Reading the effects of replacements in a minibinder against the exodeoxyribonuclease 7 small subunit

The target is the exodeoxyribonuclease 7 small subunit from Myxococcia, possibly one domain of it.

Target sequence: MTAPDPALAPATDAAPRFEDLVGELEHIVAQLESGQLPLEKSLEAFERGMGLSKQAAAILDAAELKVEQLAGTATAPRTEPFDPR

Starting binder sequence: SEEEKKEVEEEVEGWDEEINDLVFKYEARSDNEEFIRKLREIRSIYFKVKERFLRELRKTKNPIEFRLASKLFSAFAKLVINEIEREAEEYLR

In silico complex, binder last:
Amino acid sequence: MTAPDPALAPATDAAPRFEDLVGELEHIVAQLESGQLPLEKSLEAFERGMGLSKQAAAILDAAELKVEQLAGTATAPRTEPFDPR
Amino acid sequence: SEEEKKEVEEEVEGWDEEINDLVFKYEARSDNEEFIRKLREIRSIYFKVKERFLRELRKTKNPIEFRLASKLFSAFAKLVINEIEREAEEYLR
């Protein structure tokens, strides 16, 4: 097993992280706002950005659902909400 | 949410109006069919992208997706406006 490469390796099978998706999307937004992209390239960039926003939202939806499951379980059978501070 | 959808739709209507007005303005200044065809093509691309954007937003309830996608669409709309103005500057000089 080799040591991790010092450069990012985005071509791996690892699932993308939320901050990576948002970072790439912000880069795309900046490219579009610059006005320097040809129209055909801007179409490609827009499509990619829509996909990134969907992926980022899906990560947050999954995390939010997990938090709600934990919180809902903690409240249902108790005699009274005794929030441990 | 209904409020977020309304805000996005109003912003999109603003972009629609600005792009239509811009194309109309430059069409009124020219008899050149090739130039007019280019402006109409750029506008057509904008509306195709807009319809895709709105269709995708109707599928989601996540407010983060709304914000990210809306920011992206506004950036694209600005690029379209710049492209129309660039074409007009080249032609009308």
């Amino acid at each position: 097993m080799t040591a991790p490469d010092p450069a990012l390796a985005p071509a791996t099978d690892a699932a993308p992280r939320f901050e990576d998706l948002v970072g790439e999307l912000e880069h795309i937004v900046a490219q579009l706002e610059s006005g320097q992209l040809p129209l055909e390239k801007s179409l490609e960039a827009f499509e990619r950005g829509m996909g990134l926003s969907k992926q980022a939202a899906a990560i947050l939806d999954a995390a939010e659902l997990k938090v709600e499951q934990l919180a809902g379980t903690a409240t249902a059978p108790r005699t009274e909400p005794f929030d441990p501070r | 949410s209904e409020e977020e959808k309304k805000e996005v739709e109003e912003e999109v209507e603003g972009w629609d109006e600005e792009i239509n007005d811009l194309v109309f303005k430059y069409e009124a200044r020219s008899d050149n069919e090739e130039f007019i065809r280019k402006l109409r093509e750029i506008r057509s691309i904008y509306f195709k992208v807009k319809e895709r954007f709105l269709r995708e937003l109707r599928k989601t309830k996540n407010p983060i997706e709304f914000r990210l996608a809306s920011k992206l669409f506004s950036a694209f709309a600005k690029l379209v406006i710049n492209e129309i103005e660039r074409e007009a500057e080249e032609y009308l000089r």

All structures and effects here are computed, not measured: each effect comes from comparing how a structure prediction model scores the interface before and after a change.

1. What happens if a mid-sized greasy side chain is cut back to a stub? The starting design is the first parent sequence. Its I64, near the start of the binder's helix 3, rests against L60 of the target, and the replacement is I64A. The variant is predicted to bind worse, so I64 stays. A64 makes only marginal contact with L60. Alanine is probably too small to fill the space that isoleucine occupied beside this leucine.

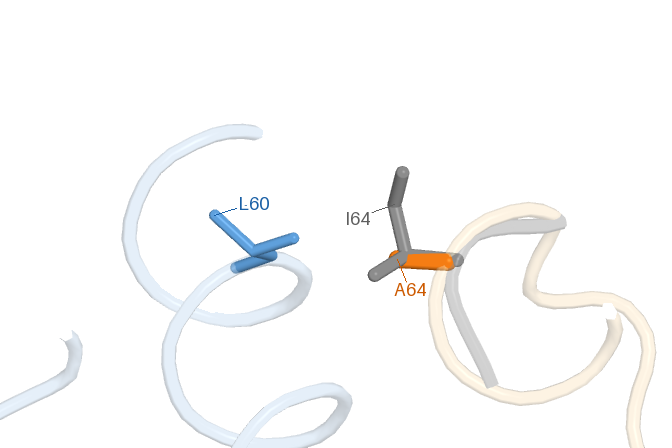
Close-up of I64A beside target residue L60, with the old side chain in gray, the new one in orange and the target's residues in blue. Only one of the repeated predictions is pictured each time, with dashes for its possible hydrogen bonds; a bond that most other predictions lack is treated as absent in the text.

2. Can the greasy middle of helix 3 take polar groups? In the parent sequence, L72 touches the target's V29, L32, F46, G49 and M50; F73 touches F46; and F76 touches S42, L43 and F46. The variant is L72Q/F73L/F76D. It is expected to reduce affinity by a large margin, and the parent sequence is kept. The model gives no reliable placement for this variant, so its new contacts cannot be read. A likely reason is that glutamine and aspartate are poorly suited to such greasy surroundings, though the three effects cannot be separated.

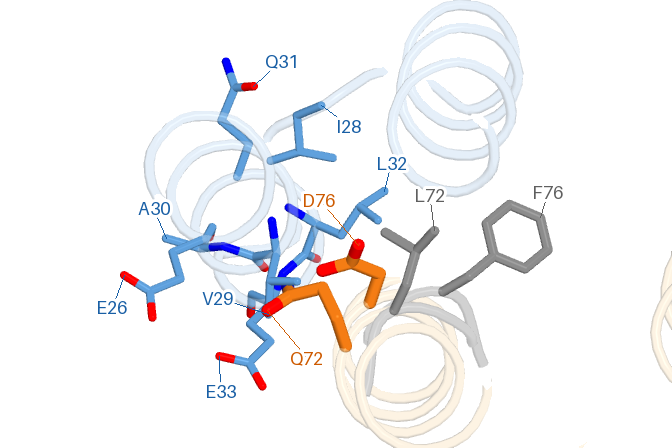
Close-up of L72Q and F76D, laid onto the earlier design's pose, near target residues including V29, L32 and E33.

3. What if charge is placed at two other greasy positions on the same helix? L68 touches the target's L25 and S53, F73 touches F46, and L79 touches L32 and S42. The variant is L68E/F73L/L79K. Predicted affinity falls heavily, and the parent sequence remains. E68 keeps only L25, and L73 has little left of F46. K79 leaves L32 and S42, reaches P38 and L39 instead, and hydrogen-bonds to the backbone of L37. One plausible cost is a charged glutamate set against greasy L25, but no single replacement can be blamed.

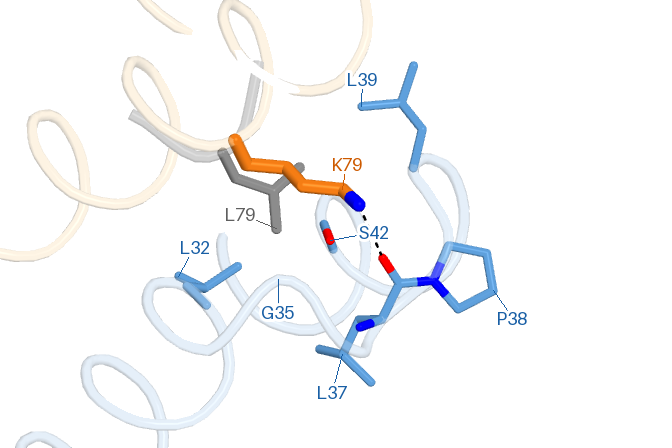
Close-up of L79K near target residues L32, G35, L37, P38, L39 and S42.

4. Does the shape of a greasy side chain matter, or only its greasiness? The variant K71Y/L72I/R86V tests this at L72, while also changing K71, which touches V29 of the target, and R86, which hydrogen-bonds to the backbone of G35. It is predicted to bind worse, and none of the three is carried forward. I72 keeps F46 and G49 and gains L25, but loses V29, L32 and M50. Y71 and V86 have no steady contact with the target. Valine's side chain cannot hydrogen-bond, which probably explains the lost link to G35; how much each replacement costs is unknown.

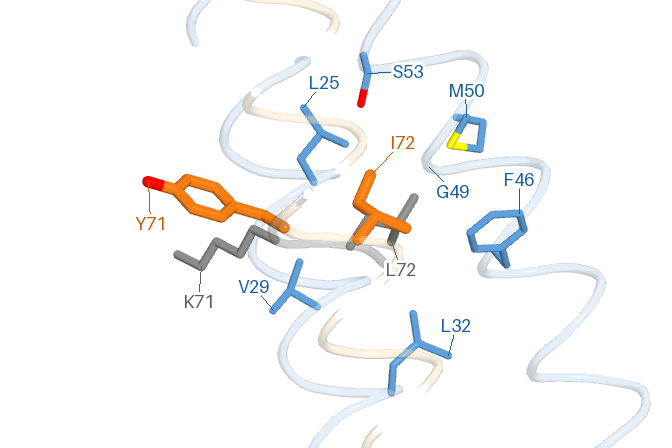
Close-up of L72I and K71Y near target residues L25, V29, L32, F46, G49, M50 and S53.

5. Can three side chains be swapped for close relatives? E65 touches S53, K54 and A57 of the target, A75 touches L32 and E33, and R86 holds the backbone of G35. The variant is E65D/A75G/R86K. It is expected to bind far worse, so the parent sequence stands. D65 reaches only A57, G75 has little contact left, and K86 has no steady contact. The binder's N62, unchanged itself, also loses its hydrogen bonds to D61 and to the backbone of A57. Aspartate is shorter than glutamate, which may explain the lost reach at position 65, but the overall drop belongs to the group.

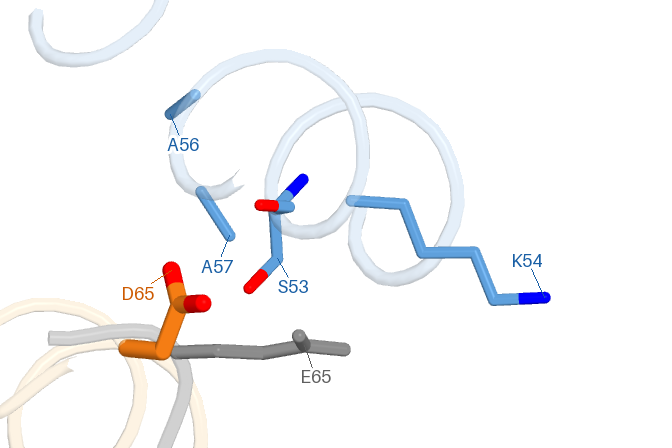
Close-up of E65D near target residues S53, K54, A56 and A57.

6. What if two glutamates are shortened and a phenylalanine gains a hydroxyl? E56, on the binder's helix 2, touches the target's M50 and forms a salt bridge with K54; E65 touches S53, K54 and A57; F73 touches F46. The variant E56D/E65D/F73Y is predicted to bind worse, and the parent sequence is retained. D56 still meets M50 but loses the salt bridge, D65 again reaches only A57, and Y73 hardly meets F46. N62 loses its contacts with A57 and D61. The shorter acids probably reach less far, though the result does not show which replacement matters most.

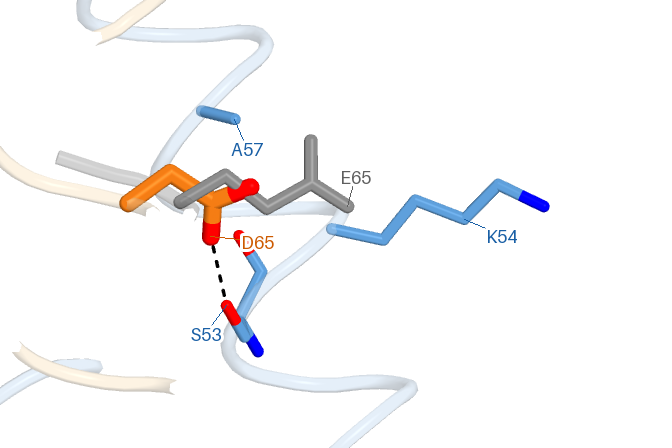
Close-up of E65D near target residues S53, K54 and A57.

7. Would more greasy bulk help around M50 and K54? F53 touches M50, E56 touches M50 and pairs with K54, and A75 touches L32 and E33. The variant is F53Y/E56I/A75V. A large loss of affinity is predicted, and all three original residues stay. The model settles on no trustworthy placement, so there are no new contacts to interpret. Isoleucine has no charge to pair with K54, which may contribute, but the roles of the other two replacements remain open.

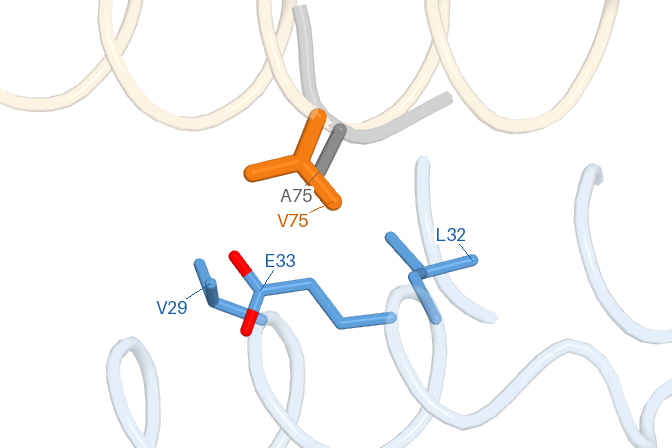
Close-up of A75V near target residues V29, L32 and E33.

8. What does shortening E56 do by itself? This variant is E56D alone, at the position that meets M50 and pairs with K54. Its predicted affinity is essentially unchanged, so there is no gain to carry forward and E56 stays. D56 keeps both M50 and the salt bridge with K54, and the binder's K78 gains a salt bridge with the target's E33. Aspartate carries the same negative charge as glutamate, which probably lets it do the same job here.

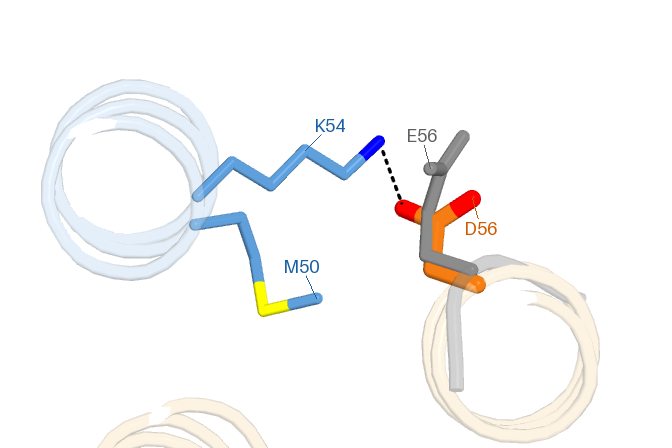
Close-up of E56D near target residues M50 and K54.

9. How does helix 3 respond to a mix of polar and aromatic changes? A69 touches M50, K71 touches V29, and A75 touches L32 and E33. The variant is A69S/K71F/A75Q. It is expected to reduce affinity greatly, and the parent sequence is kept. Yet the replaced positions hold on to their contacts, and F71 even adds E33. The losses are elsewhere: I45 leaves L43, L68 leaves L25, and N62 drops its hydrogen bond to the backbone of A57. These shifts do not clearly explain so large a fall, and the three replacements cannot be told apart.

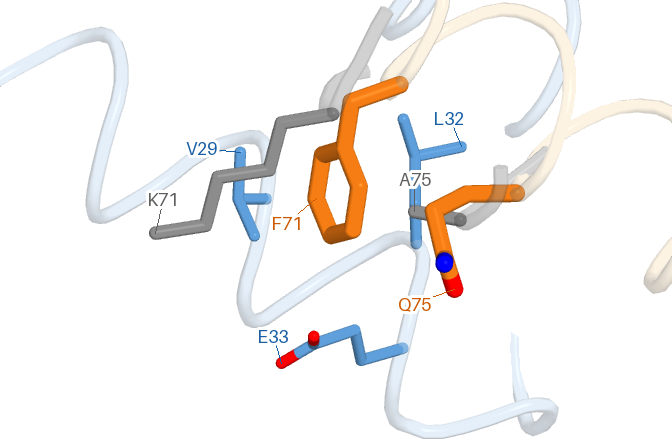
Close-up of A75Q and K71F near target residues V29, L32 and E33.

10. Can a flexible greasy chain stand in for an aromatic ring at position 73? F73 rests against the target's F46, and the only replacement is F73M. The variant is predicted to bind worse, so F73 remains. M73 still touches F46, while the unchanged R86 loses its hydrogen bond to the backbone of G35. Methionine lacks the flat ring that can stack against another aromatic residue, which may be part of the cost.

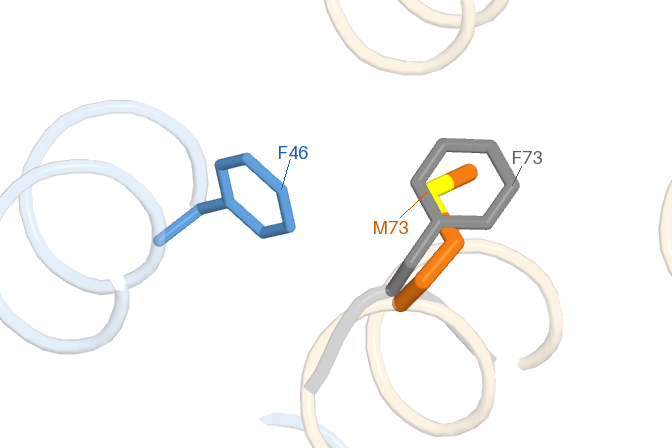
Close-up of F73M beside target residue F46.

11. Is the loop before helix 3 better off greasy? N62 touches A57 and hydrogen-bonds both to that residue's backbone and to D61. The single replacement is N62L. Affinity is expected to drop, and N62 is retained. L62 touches A57, L60 and D61, so it gains a neighbor but loses both hydrogen bonds. Leucine's side chain cannot form them, and the added greasy contact probably does not make up for that.

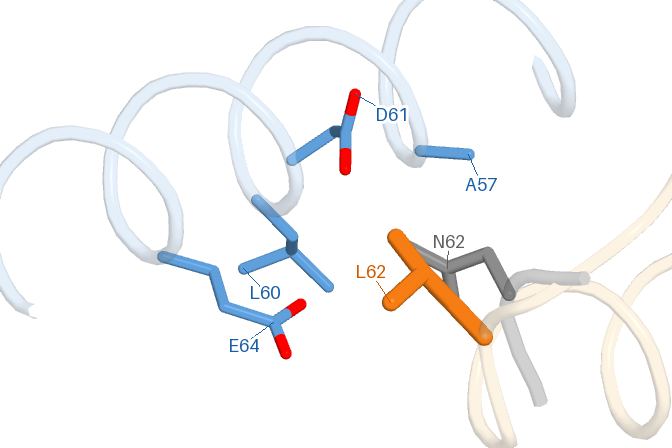
Close-up of N62L near target residues A57, L60, D61 and E64.

12. How much rests on L72 alone? This leucine meets V29, L32, F46, G49 and M50, and here L72S is the only replacement. The variant is predicted to bind much worse, leaving the parent sequence in place. The model offers no dependable placement, so new contacts cannot be listed. Serine is both small and polar, a likely mismatch for a site lined mostly with greasy side chains.

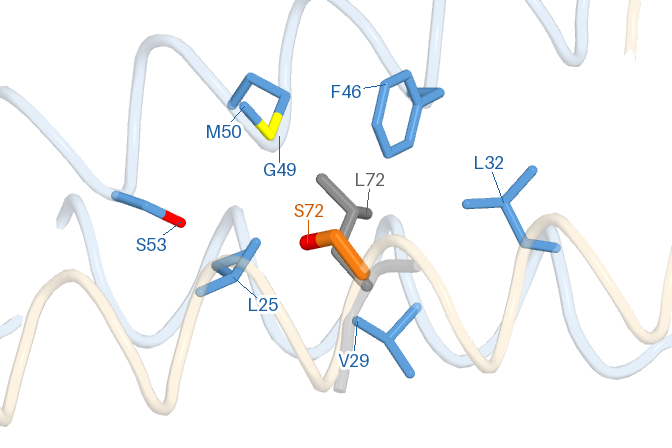
Close-up of L72S near target residues L25, V29, L32, F46, G49, M50 and S53.

13. What if greasy contacts are altered at three places together? I42 on helix 2 touches L39, L68 touches L25 and S53, and L72 has its five neighbors. The variant is I42L/L68N/L72A. It is expected to bind far worse, and the parent sequence carries on unchanged. Again the placement is too uncertain to read. Alanine is much smaller than leucine and asparagine is polar, so lost greasy contact is a reasonable suspicion, but the shares are unknown.

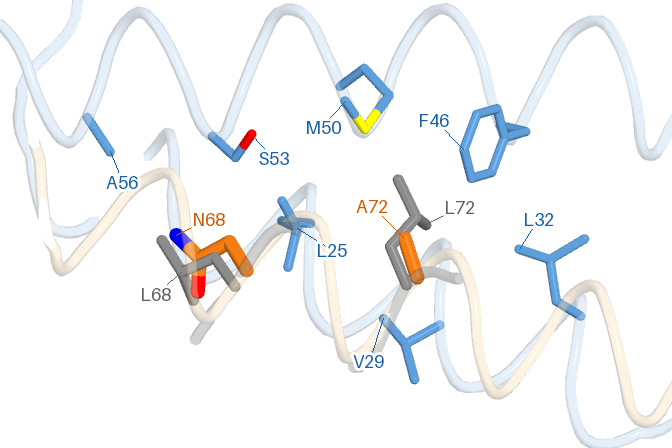
Close-up of L72A and L68N, laid onto the earlier design's pose, near target residues including L25, V29, L32, F46 and M50.

14. Can F76 be replaced by another greasy residue while the end of the helix also changes? F76 touches S42, L43 and F46, R86 hydrogen-bonds to the backbone of G35, and Y91 has no steady contact with the target. The variant is F76M/R86K/Y91E. It is predicted to bind better, and all three replacements enter the new parent sequence. M76 keeps all three of its neighbors, K86 keeps the bond to G35, and E91 still touches nothing steadily. R52 gains F46 and L72 gains L25, while F73 loses F46 and A75 loses E33. Methionine is greasy and flexible, which may let it fit here, but the contacts do not show which replacement brings the gain.

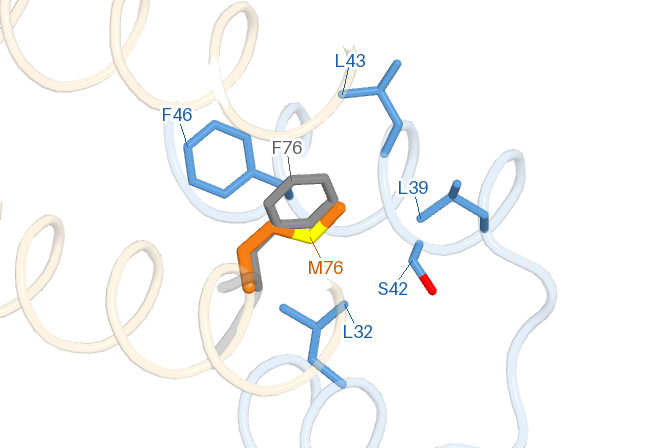
Close-up of F76M near target residues L32, L39, S42, L43 and F46.

15. What if the charge at position 56 is reversed? In the new parent sequence E56 touches M50, and the target's K54, its salt-bridge partner in the starting design, is close by. The only replacement is E56K. The variant is expected to reduce affinity sharply, so E56 stays. K56 still touches M50, but R52 loses F46. Two positive charges, K56 and the target's K54, probably repel each other.

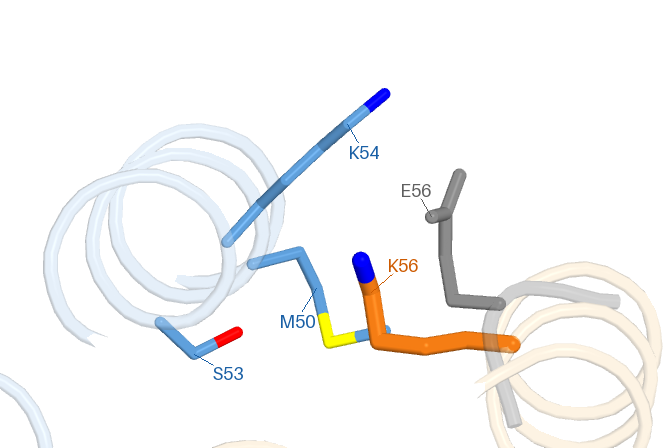
Close-up of E56K near target residues M50, S53 and K54.

16. Could a larger, aromatic side chain do more at position 79? L79 touches L32 and S42, and L79Y is the sole replacement. The variant is predicted to bind better, and Y79 joins the parent sequence. It keeps L32 and S42, adds G35, L37 and L39, and hydrogen-bonds to the backbone of L37, P38 and L39. L72 gives up L25 and V29 in exchange. Tyrosine combines a broad greasy ring with a hydroxyl that can hydrogen-bond, which probably suits this stretch of target loop.

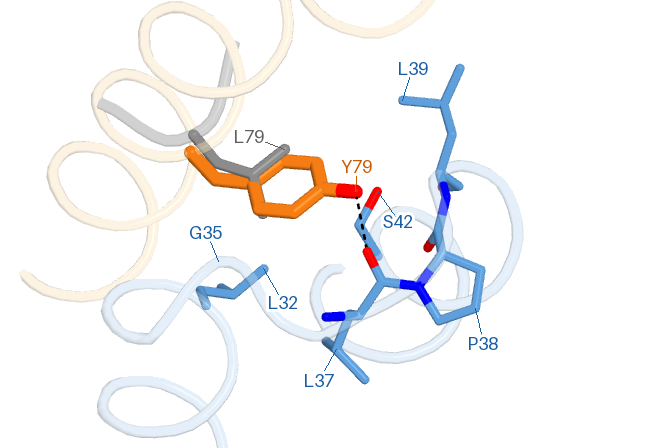
Close-up of L79Y near target residues L32, G35, L37, P38, L39 and S42.

The best design overall is therefore the starting sequence with F76M/L79Y/R86K/Y91E, and it is predicted to bind far better than the start.

Final binder sequence: SEEEKKEVEEEVEGWDEEINDLVFKYEARSDNEEFIRKLREIRSIYFKVKERFLRELRKTKNPIEFRLASKLFSAMAKYVINEIEKEAEEELR

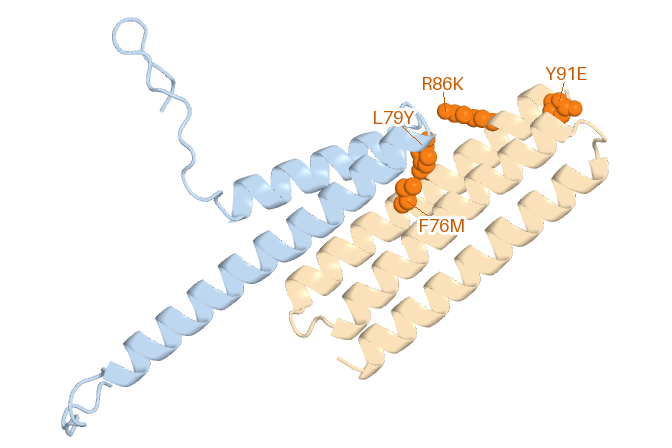
The whole final complex, with the target in pale blue, the binder in pale orange, and the side chains that differ from the start as orange spheres.

What does this target want from a binder? The predictions favor a greasy face on helix 3. Position 72 is the most sensitive: leucine is favored, serine alone is heavily penalized, and glutamine, alanine and isoleucine appear only in losing combinations. Isoleucine is favored over alanine at 64, and phenylalanine over methionine at 73. Position 68 probably wants to stay leucine, since glutamate and asparagine both occur in poor variants, though never alone. Position 76 accepts methionine within an improved group, while aspartate there belongs to a failed one.

Around the greasy face, specific polar partners matter. Position 62 favors asparagine, which can hydrogen-bond near A57 and D61. Position 56 wants a negative charge facing K54: aspartate serves about as well as glutamate, and lysine is strongly disfavored. Glutamate looks safer than aspartate at 65, but that rests on combinations alone. At 86, lysine can hold the backbone of G35, yet it appears in both a losing and a winning group, so its own value is unsettled. Alanine at 75 is also best left alone for now, as glycine, valine and glutamine all came in losing groups.

At position 79, beside the loop from G35 to P38, the predictions favor tyrosine, which offers both greasy surface and hydrogen bonding. Above all, they advise against putting small or polar side chains at position 72, or a positive charge next to K54.